# Redesigning a minibinder for a fructose transporter subunit

The target is subunit IIA of a PTS fructose transporter from Bacillaceae, part of a bacterial system that couples sugar uptake to phosphorylation.

Target sequence: MMKKVIITGHGNYATGLKSSLDLLAGSNEDVIAIDFPAELNEQGLMKRMMDTVETFSDFEFLFICDILGGTPYKNAAVLANTNHRLEVVAGCNLGSILEGILQKDMMSLDELAEAMVNSSRKYTVKFERIIESAAFDGGITEEDGI

Starting binder, 74 residues: GKLQTPRGQAALLRFLKEQPFPSKIVVLRFLYDVRRNGGEITEAIVEAALARARKLSPRFARELERLIDEVRAQ

Predicted starting complex, target first:
Amino acid sequence: MMKKVIITGHGNYATGLKSSLDLLAGSNEDVIAIDFPAELNEQGLMKRMMDTVETFSDFEFLFICDILGGTPYKNAAVLANTNHRLEVVAGCNLGSILEGILQKDMMSLDELAEAMVNSSRKYTVKFERIIESAAFDGGITEEDGI
Amino acid sequence: GKLQTPRGQAALLRFLKEQPFPSKIVVLRFLYDVRRNGGEITEAIVEAALARARKLSPRFARELERLIDEVRAQ
């Protein structure tokens, strides 16, 4: 079964991320943005999420939520808890989402969610100074002669 | 042509794994477009991929073009 992705989060989280995804990877009709702005309440958000899932009833869905435990996440979790066509992740970064949206139909929904968690951890990094870490990185030497 | 042969698929996956992240996304989008088109590689899909590749590097675009041509010839 083919998949769609719903990005949802506070303010312009979803539309902001979609604009970056479109710029970097090209437009993608399988990526749907549902913002949670100040003027929308939990019930209004739930209705938008449910309407989207019902509109595309032949698809599985991955919800990509901004914050673990926020309203977007809790709404998505409620929906997914009784519907195995739906899955939920939170806290993913742009790199993980770029990779995930392009690979989504190459694996199961559960495998995709797990892969995105793993890649988010992989793509979240702290800058390492080369001079201070040259010997620390273990693989960078002053030419071993080989 | 179609991306049907195991050899062609393996070559694209190997090339994908060797790419730095921005180039990896371009290859992934190409594979995504082909998959959405029932596995058929069309001129429109190729041109879109190469246009994206050129924004990153003319050298990368030429490498991708050669690989796509090889895959289509199989």
């Amino acid at each position: 079964m083919m998949k769609k992705v719903i990005i949802t989060g506070h303010g312009n989280y979803a539309t902001g991320l979609k604009s970056s995804l479109d710029l970097l990877a090209g437009s993608n009709e399988d990526v749907i943005a549902i913002d949670f702005p100040a003027e929308l309440n939990e019930q209004g958000l739930m209705k938008r999420m449910m309407d989207t899932v019902e509109t595309f009833s032949d698809f599985e869905f991955l919800f990509i939520c901004d914050i673990l435990g926020g309203t977007p996440y809790k709404n998505a979790a409620v929906l997914a808890n009784t519907n195995h066509r739906l899955e939920v992740v939170a806290g993913c970064n742009l790199g993980s989402i770029l990779e995930g949206i392009l690979q989504k139909d190459m694996m199961s929904l559960d495998e995709l969610a797990e892969a995105m968690v793993n890649s988010s951890r992989k793509y979240t990094v702290k800058f390492e100074r080369i001079i201070e870490s040259a010997a620390f990185d273990g693989g960078i030497t002053e030419e071993d002669g080989i | 042509g179609k991306l049907q042969t195991p050899r062609g698929q393996a070559a694209l996956l190997r090339f994908l794994k060797e790419q730095p992240f921005p180039s990896k996304i371009v290859v992934l989008r190409f594979l995504y477009d082909v998959r959405r088109n029932g596995g058929e590689i069309t001129e429109a899909i190729v041109e879109a991929a190469l246009a994206r590749a050129r924004k990153l590097s003319p050298r990368f675009a030429r490498e991708l073009e050669r690989l796509i041509d090889e895959v289509r010839a199989q």

The site on the target combines a largely nonpolar helical patch (Ala25, Gly95, Leu98, Leu102 and Tyr123, with Glu99 and Gln103 alongside) and nearby loops (Met2, Gly26 to Asp30, and Lys104 to Met106). The binder meets it mainly through its second helix.

All structures and outcomes here are computed predictions, not measurements. Each trial changes the binder and compares it with the reference, the best design so far, beginning with the starting one.

## Trial 1: Arg29 to Glu, Arg35 to Ala, Arg36 to Lys

All three arginines sit on binder helix 2. Arg29 hydrogen-bonds to the target's backbone at Ala25, Gly26 and Ser27, Arg35 does so at Asp105, and Arg36 forms salt bridges with target Glu29 and Asp30.

The predicted verdict is a severely impaired binder, so the reference stays. No reliable complex emerges. Glutamate cannot donate arginine's hydrogen bonds, a plausible cause, though any of the changes could contribute.

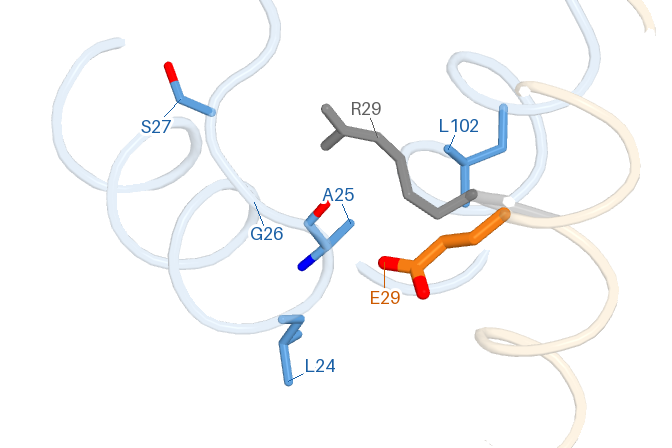
Arg29 to Glu near target Ala25, Gly26, Ser27 and Leu102, with the old side chain gray, the new one orange and target residues blue. Dashes in these pictures mark polar contacts in a single prediction; the text goes by what most predictions agree on, which may be fewer bonds.

## Trial 2: Arg52 to Met

Arg52, on binder helix 3, only grazes target Ala25 and Gly26.

My read on methionine here is probably no real difference in predicted affinity, and it is not kept. Met52 rests against target Ala25, but a small nonpolar contact at the rim seems to add little.

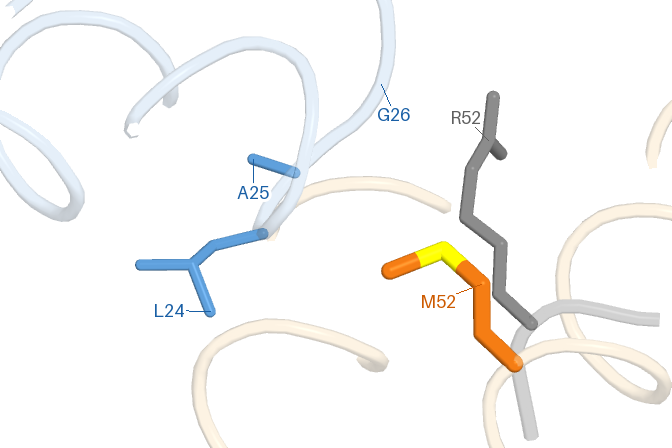
Arg52 to Met beside target Leu24, Ala25 and Gly26.

## Trial 3: Ile25 to Lys

The binder's Ile25, on helix 2, nestles against target Ala25, Leu98 and Leu102.

With lysine there, the binder is predicted to stick far worse than the reference, and the change is dropped. The model finds no convincing placement, probably because burying a charge among nonpolar side chains strips it of water without offering enough in return.

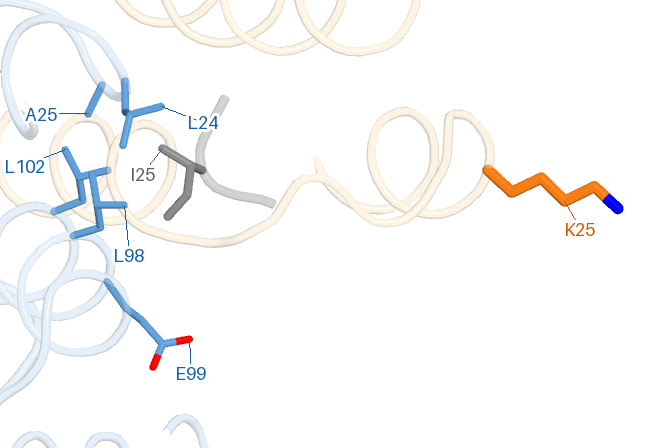
Ile25 to Lys, overlaid on the reference pose near target Ala25, Leu98 and Leu102.

## Trial 4: Leu28 to Asp, Arg35 to Lys, Arg52 to Pro

Binder Leu28 lies against target Glu99, Leu102 and Gln103. Arg35 touches target Asp105 and Met106, while Arg52 skims the edge of the site.

In the prediction, this trio appears to compromise binding badly, leaving no trustworthy pose, and is discarded. Aspartate would bring negative charge near target Glu99, and proline could disrupt binder helix 3, but their effects cannot be separated.

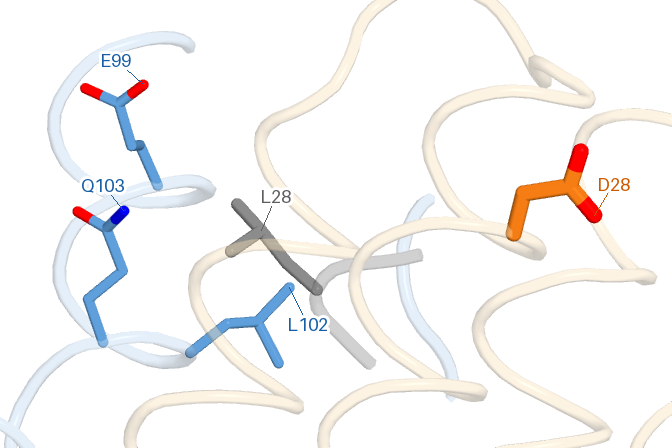
Leu28 to Asp, overlaid on the reference pose near target Glu99, Leu102 and Gln103.

## Trial 5: Arg36 to Asp

The binder's Arg36 pairs with the target's acidic Glu29 and Asp30.

The aspartate variant is a much weaker predicted binder, so the arginine stays. No dependable complex forms. Reversing the charge likely turns attraction to this loop into repulsion.

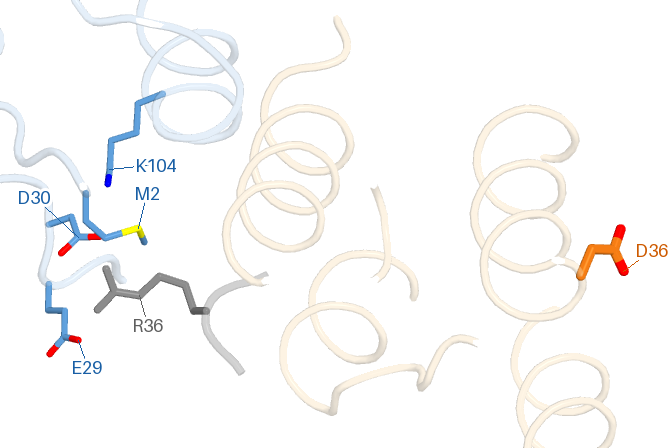
Arg36 to Asp, overlaid on the reference pose near target Glu29, Asp30 and Lys104.

## Trial 6: Ile25 to Arg, Tyr32 to His, Arg35 to Phe

Binder Ile25 occupies the nonpolar patch, and Arg35 reaches target Asp105 and Met106. Between them on helix 2, Tyr32 hydrogen-bonds to target Asn28 and Asp30 and leans on Leu102.

The computed verdict is a heavily impaired binder with no settled pose, and nothing carries forward. A charge at position 25 echoes trial 3 and might suffice to explain this, leaving the other changes unjudged.

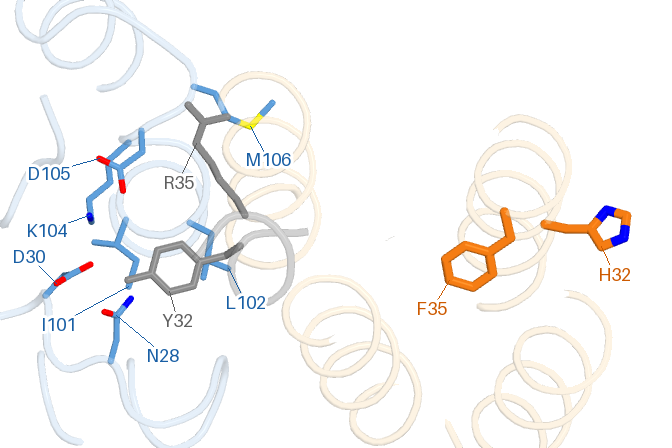
Tyr32 to His and Arg35 to Phe, overlaid on the reference pose near target Asn28, Asp30, Asp105 and Met106.

## Trial 7: Lys24 to Leu, Ile25 to Glu, Leu28 to Ile

Binder Lys24 forms a salt bridge with target Glu99, while Ile25 and Leu28 both contact target Leu102.

I read this set as a probable large loss in predicted affinity, so the reference holds. The binder cannot be placed reliably. Losing the salt bridge and burying an acid could both hurt.

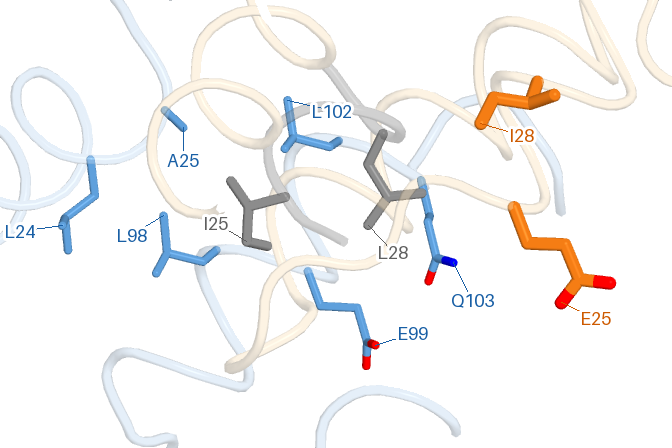
Ile25 to Glu and Leu28 to Ile, overlaid on the reference pose near target Leu98, Glu99 and Leu102.

## Trial 8: Phe21 to Ile

Phe21, early in binder helix 2, covers target Gly95, Leu98 and Tyr123.

The binder bearing isoleucine is expected to stick about as well as the reference, which remains in place. Ile21 keeps only the Tyr123 contact, while binder Ile25 picks up target Glu99. The ring's broader coverage seems dispensable here.

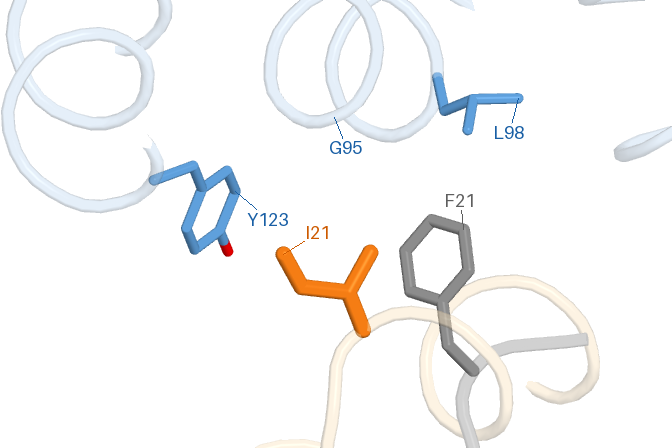
Phe21 to Ile beside target Gly95, Leu98 and Tyr123.

## Trial 9: Phe21 to Glu

An acid now replaces the same binder ring that spans target Gly95, Leu98 and Tyr123.

In the model, the change appears neutral for binding and is not adopted. Glu21 still touches target Tyr123, though it sits near the like-charged Glu99. Binder Arg35 also shifts its backbone hydrogen bond from target Asp105 to Leu102. Position 21 may be exposed enough to keep a charge in water.

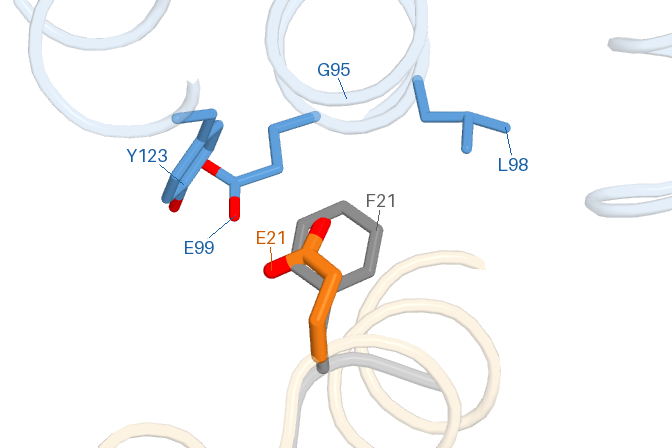
Phe21 to Glu beside target Gly95, Leu98, Glu99 and Tyr123.

## Trial 10: Arg29 to Phe, Arg35 to Tyr, Arg52 to Ile

Binder Arg29 and Arg35 each hydrogen-bond to the target's backbone, and Arg52 brushes target Ala25 and Gly26.

This variant is computed to be a far weaker binder, with no credible pose, and is set aside. A phenyl ring cannot reproduce Arg29's hydrogen bonds, making it a suspect, though it is not tested alone.

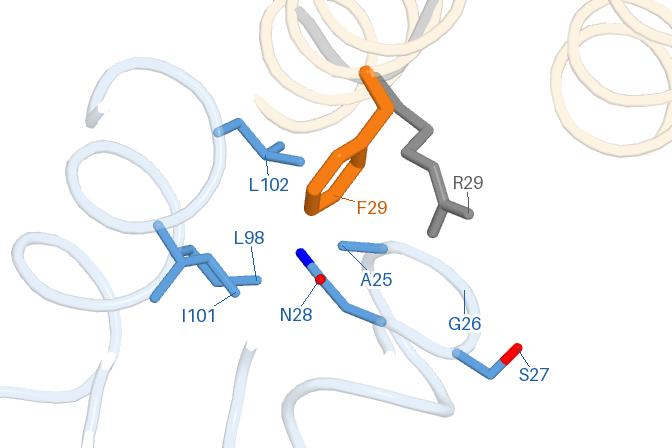
Arg29 to Phe, overlaid on the reference pose near target Ala25, Gly26, Ser27 and Leu102.

## Trial 11: Leu28 to Lys, Tyr32 to Thr, Arg36 to Gln

Binder Leu28 and Tyr32 flank target Leu102, while Tyr32 and Arg36 both engage target Asp30.

The verdict is a greatly impaired binder in prediction, and the reference stands. No clear binding arrangement appears. Threonine lacks tyrosine's reach, glutamine cannot form salt bridges, and lysine adds charge beside a leucine, so the cost may be shared.

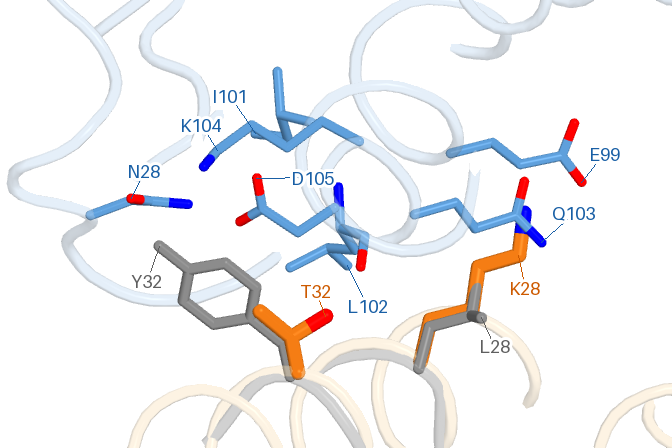
Tyr32 to Thr and Leu28 to Lys, overlaid on the reference pose near target Asn28, Glu99 and Leu102.

## Trial 12: Phe21 to His, Arg29 to Phe, Tyr32 to Asn

Binder Phe21 sits by target Tyr123, while Arg29 and Tyr32 hydrogen-bond along the target stretch from Ala25 to Asp30.

My read is a steep drop in predicted affinity, and the set is rejected. The pose becomes uncertain. Since position 21 has tolerated two very different residues, the other changes are likelier causes.

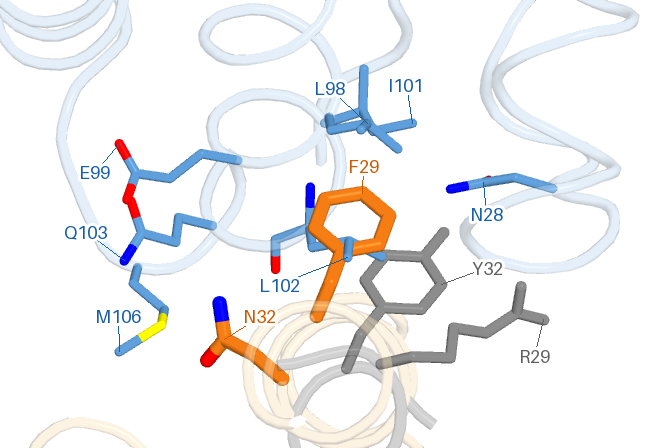
Arg29 to Phe and Tyr32 to Asn, overlaid on the reference pose near target Asn28, Leu98 and Leu102.

## Trial 13: Leu13 to Arg

Leu13, on binder helix 1, makes no lasting contact with the target.

With arginine, the binder is predicted to stick better, and this becomes the reference. Arg13 has no steady partner either, and binder Arg35 loses its hold on target Asp105. The contacts do not explain the gain.

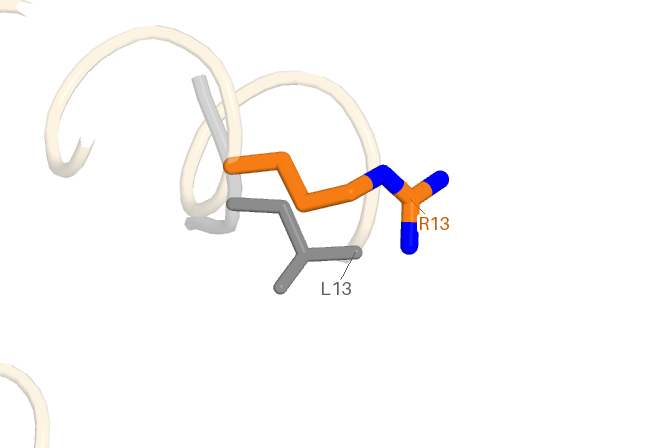
Leu13 to Arg, with no target residue close enough to draw.

## Trial 14: Ile25 to Tyr, Arg36 to Glu, Arg52 to Phe

In the new reference, binder Ile25 touches target Ala25, Leu98 and Glu99. Arg36 pairs with target Glu29, and Arg52 remains at the rim.

As modelled, these changes appear to damage binding severely, giving no reliable complex, and are dropped. An acid at position 36 recalls trial 5, and tyrosine may also crowd the nonpolar patch.

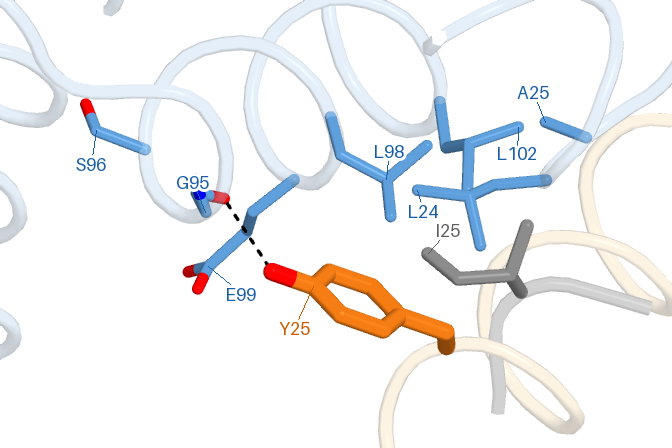
Ile25 to Tyr beside target Ala25, Leu98, Glu99 and Leu102.

## Trial 15: Leu16 to Ala, Arg35 to Phe, Leu56 to Arg

Binder Leu16 (helix 1) and Leu56 (helix 3) have no steady target contacts. Arg35 now touches only target Met106.

This variant is a stronger predicted binder and becomes the reference, carrying all three changes plus Arg13. Phe35 lies against target Met2, Asp105 and Met106, while Ala16 and Arg56 stay clear of the target. Binder Tyr32 gains target Lys104, and Arg36 gains Met2 but loses its Glu29 salt bridge. An aromatic ring plausibly suits the two methionines, although the gain cannot be assigned to one change.

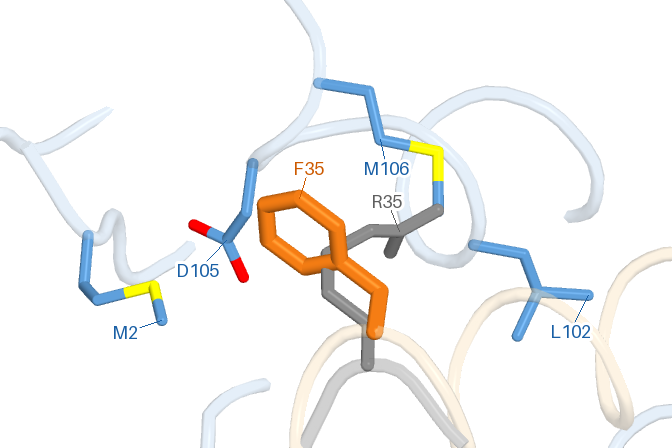
Arg35 to Phe beside target Met2, Asp105 and Met106.

## Trial 16: Arg29 to Met

Binder Arg29 still hydrogen-bonds to the backbone of target Ala25, Gly26 and Ser27, and rests on Leu102.

The predicted verdict on methionine is a badly impaired binder, so arginine stays. Met29 touches target Ala25 and Leu102 but makes none of those hydrogen bonds. Binder Lys24 also loses its bond to target Tyr123 and sits near the like-charged Lys122. Nonpolar packing apparently cannot replace arginine's grip on the backbone, consistent with the Glu and Phe variants earlier.

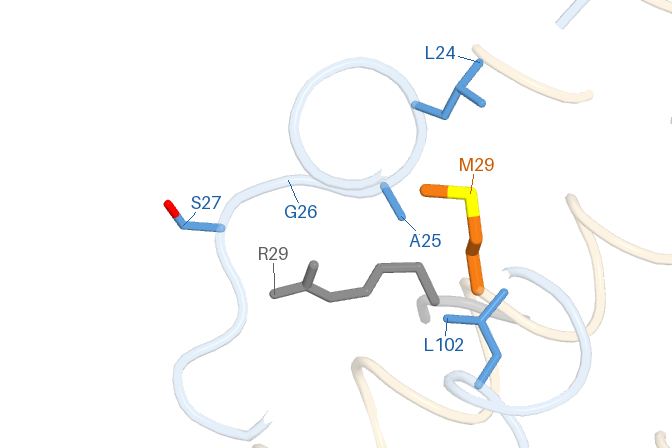
Arg29 to Met beside target Ala25, Gly26, Ser27 and Leu102.

## Trial 17: Arg13 to Glu, Phe21 to Ile, Leu28 to Phe

In this reference, binder Arg13 grazes target Gln103 and Met106, Phe21 covers Gly95, Leu98, Glu99 and Tyr123, and Leu28 touches Leu102.

I read this as a likely loss in predicted affinity, and it is not kept. Glu13 has no steady contact, Ile21 retains only target Tyr123, and Phe28 spreads over target Glu99, Leu102 and Gln103. Ile21 was neutral in the starting design, so the charge reversal or the bulkier Phe28 may be responsible.

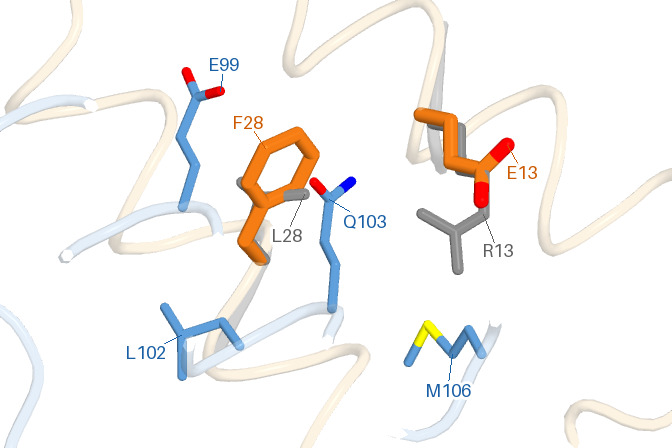
Leu28 to Phe and Arg13 to Glu near target Glu99, Leu102, Gln103 and Met106.

## Trial 18: Ile25 to Lys

This change returns in the current reference, where binder Ile25 sits against target Ala25 and Leu98.

The lysine variant is predicted to stick far worse and is discarded. Again no convincing pose results, suggesting that gains elsewhere do not offset a buried charge.

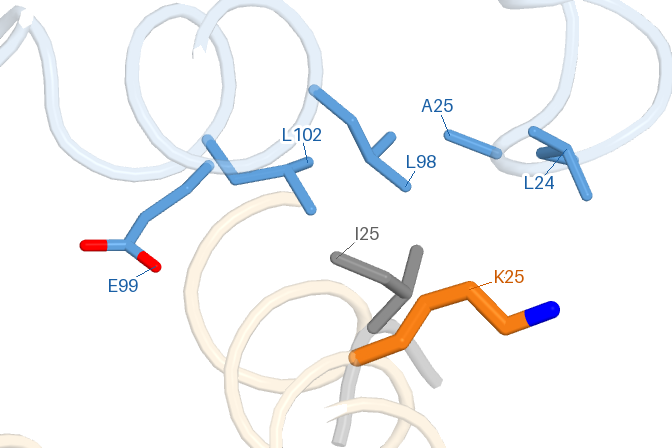
Ile25 to Lys beside target Ala25, Leu98, Glu99 and Leu102.

## Trial 19: Phe35 to Met

Binder Phe35 contacts target Met2, Asp105 and Met106.

In the prediction, methionine appears to weaken binding, so phenylalanine stays. Met35 keeps Asp105 and Met106 but misses Met2. Binder Tyr32 loses target Lys104, and Arg36 trades Met2 for its old Glu29 salt bridge. The broad ring probably spans the target's methionines better than a flexible chain does.

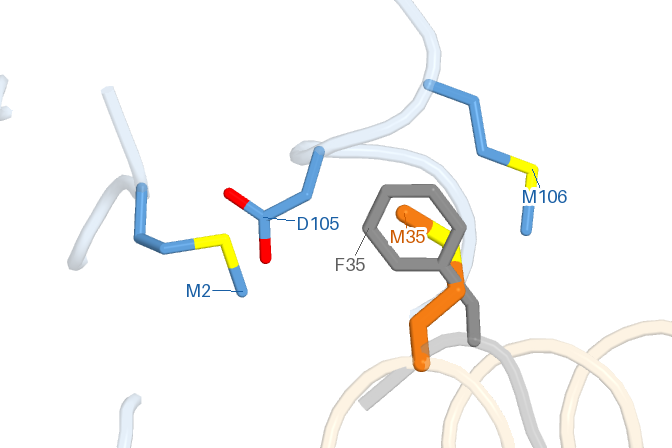
Phe35 to Met beside target Met2, Asp105 and Met106.

## The resulting design

The overall best comes from trial 15 and carries Leu13 to Arg, Leu16 to Ala, Arg35 to Phe and Leu56 to Arg. It is predicted to bind far better than the starting design, with a confidently modelled interface.

Final binder: GKLQTPRGQAALRRFAKEQPFPSKIVVLRFLYDVFRNGGEITEAIVEAALARARKRSPRFARELERLIDEVRAQ

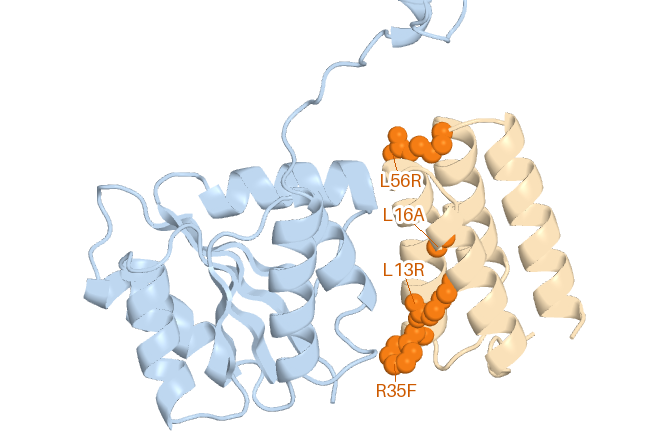
The final complex, with the target pale blue, the binder pale orange and side chains that differ from the start as orange spheres.

## What this target wants from a binder

The predictions favor an interface carried by binder helix 2, with the clearest evidence at four positions. Position 25 suits a compact nonpolar residue like isoleucine against target Ala25 and Leu98. Position 29 calls for arginine, hydrogen-bonding to the target backbone from Ala25 to Ser27. Position 35 prefers phenylalanine to methionine between target Met2 and Met106. Position 36 favors arginine, which finishes paired with target Asp30 and Asp105.

Binder Lys24 pairs with target Glu99, Leu28 packs against Leu102, and Tyr32 hydrogen-bonds to Asn28 and Asp30. These look worth keeping, though none is changed alone. Binder positions 21 and 52 seem more forgiving, and arginine at 13 helps for reasons the contacts leave unclear.

Above all, the predictions argue against a charge at binder position 25, an acid at 36, or giving up Arg29's hydrogen bonds for nonpolar bulk.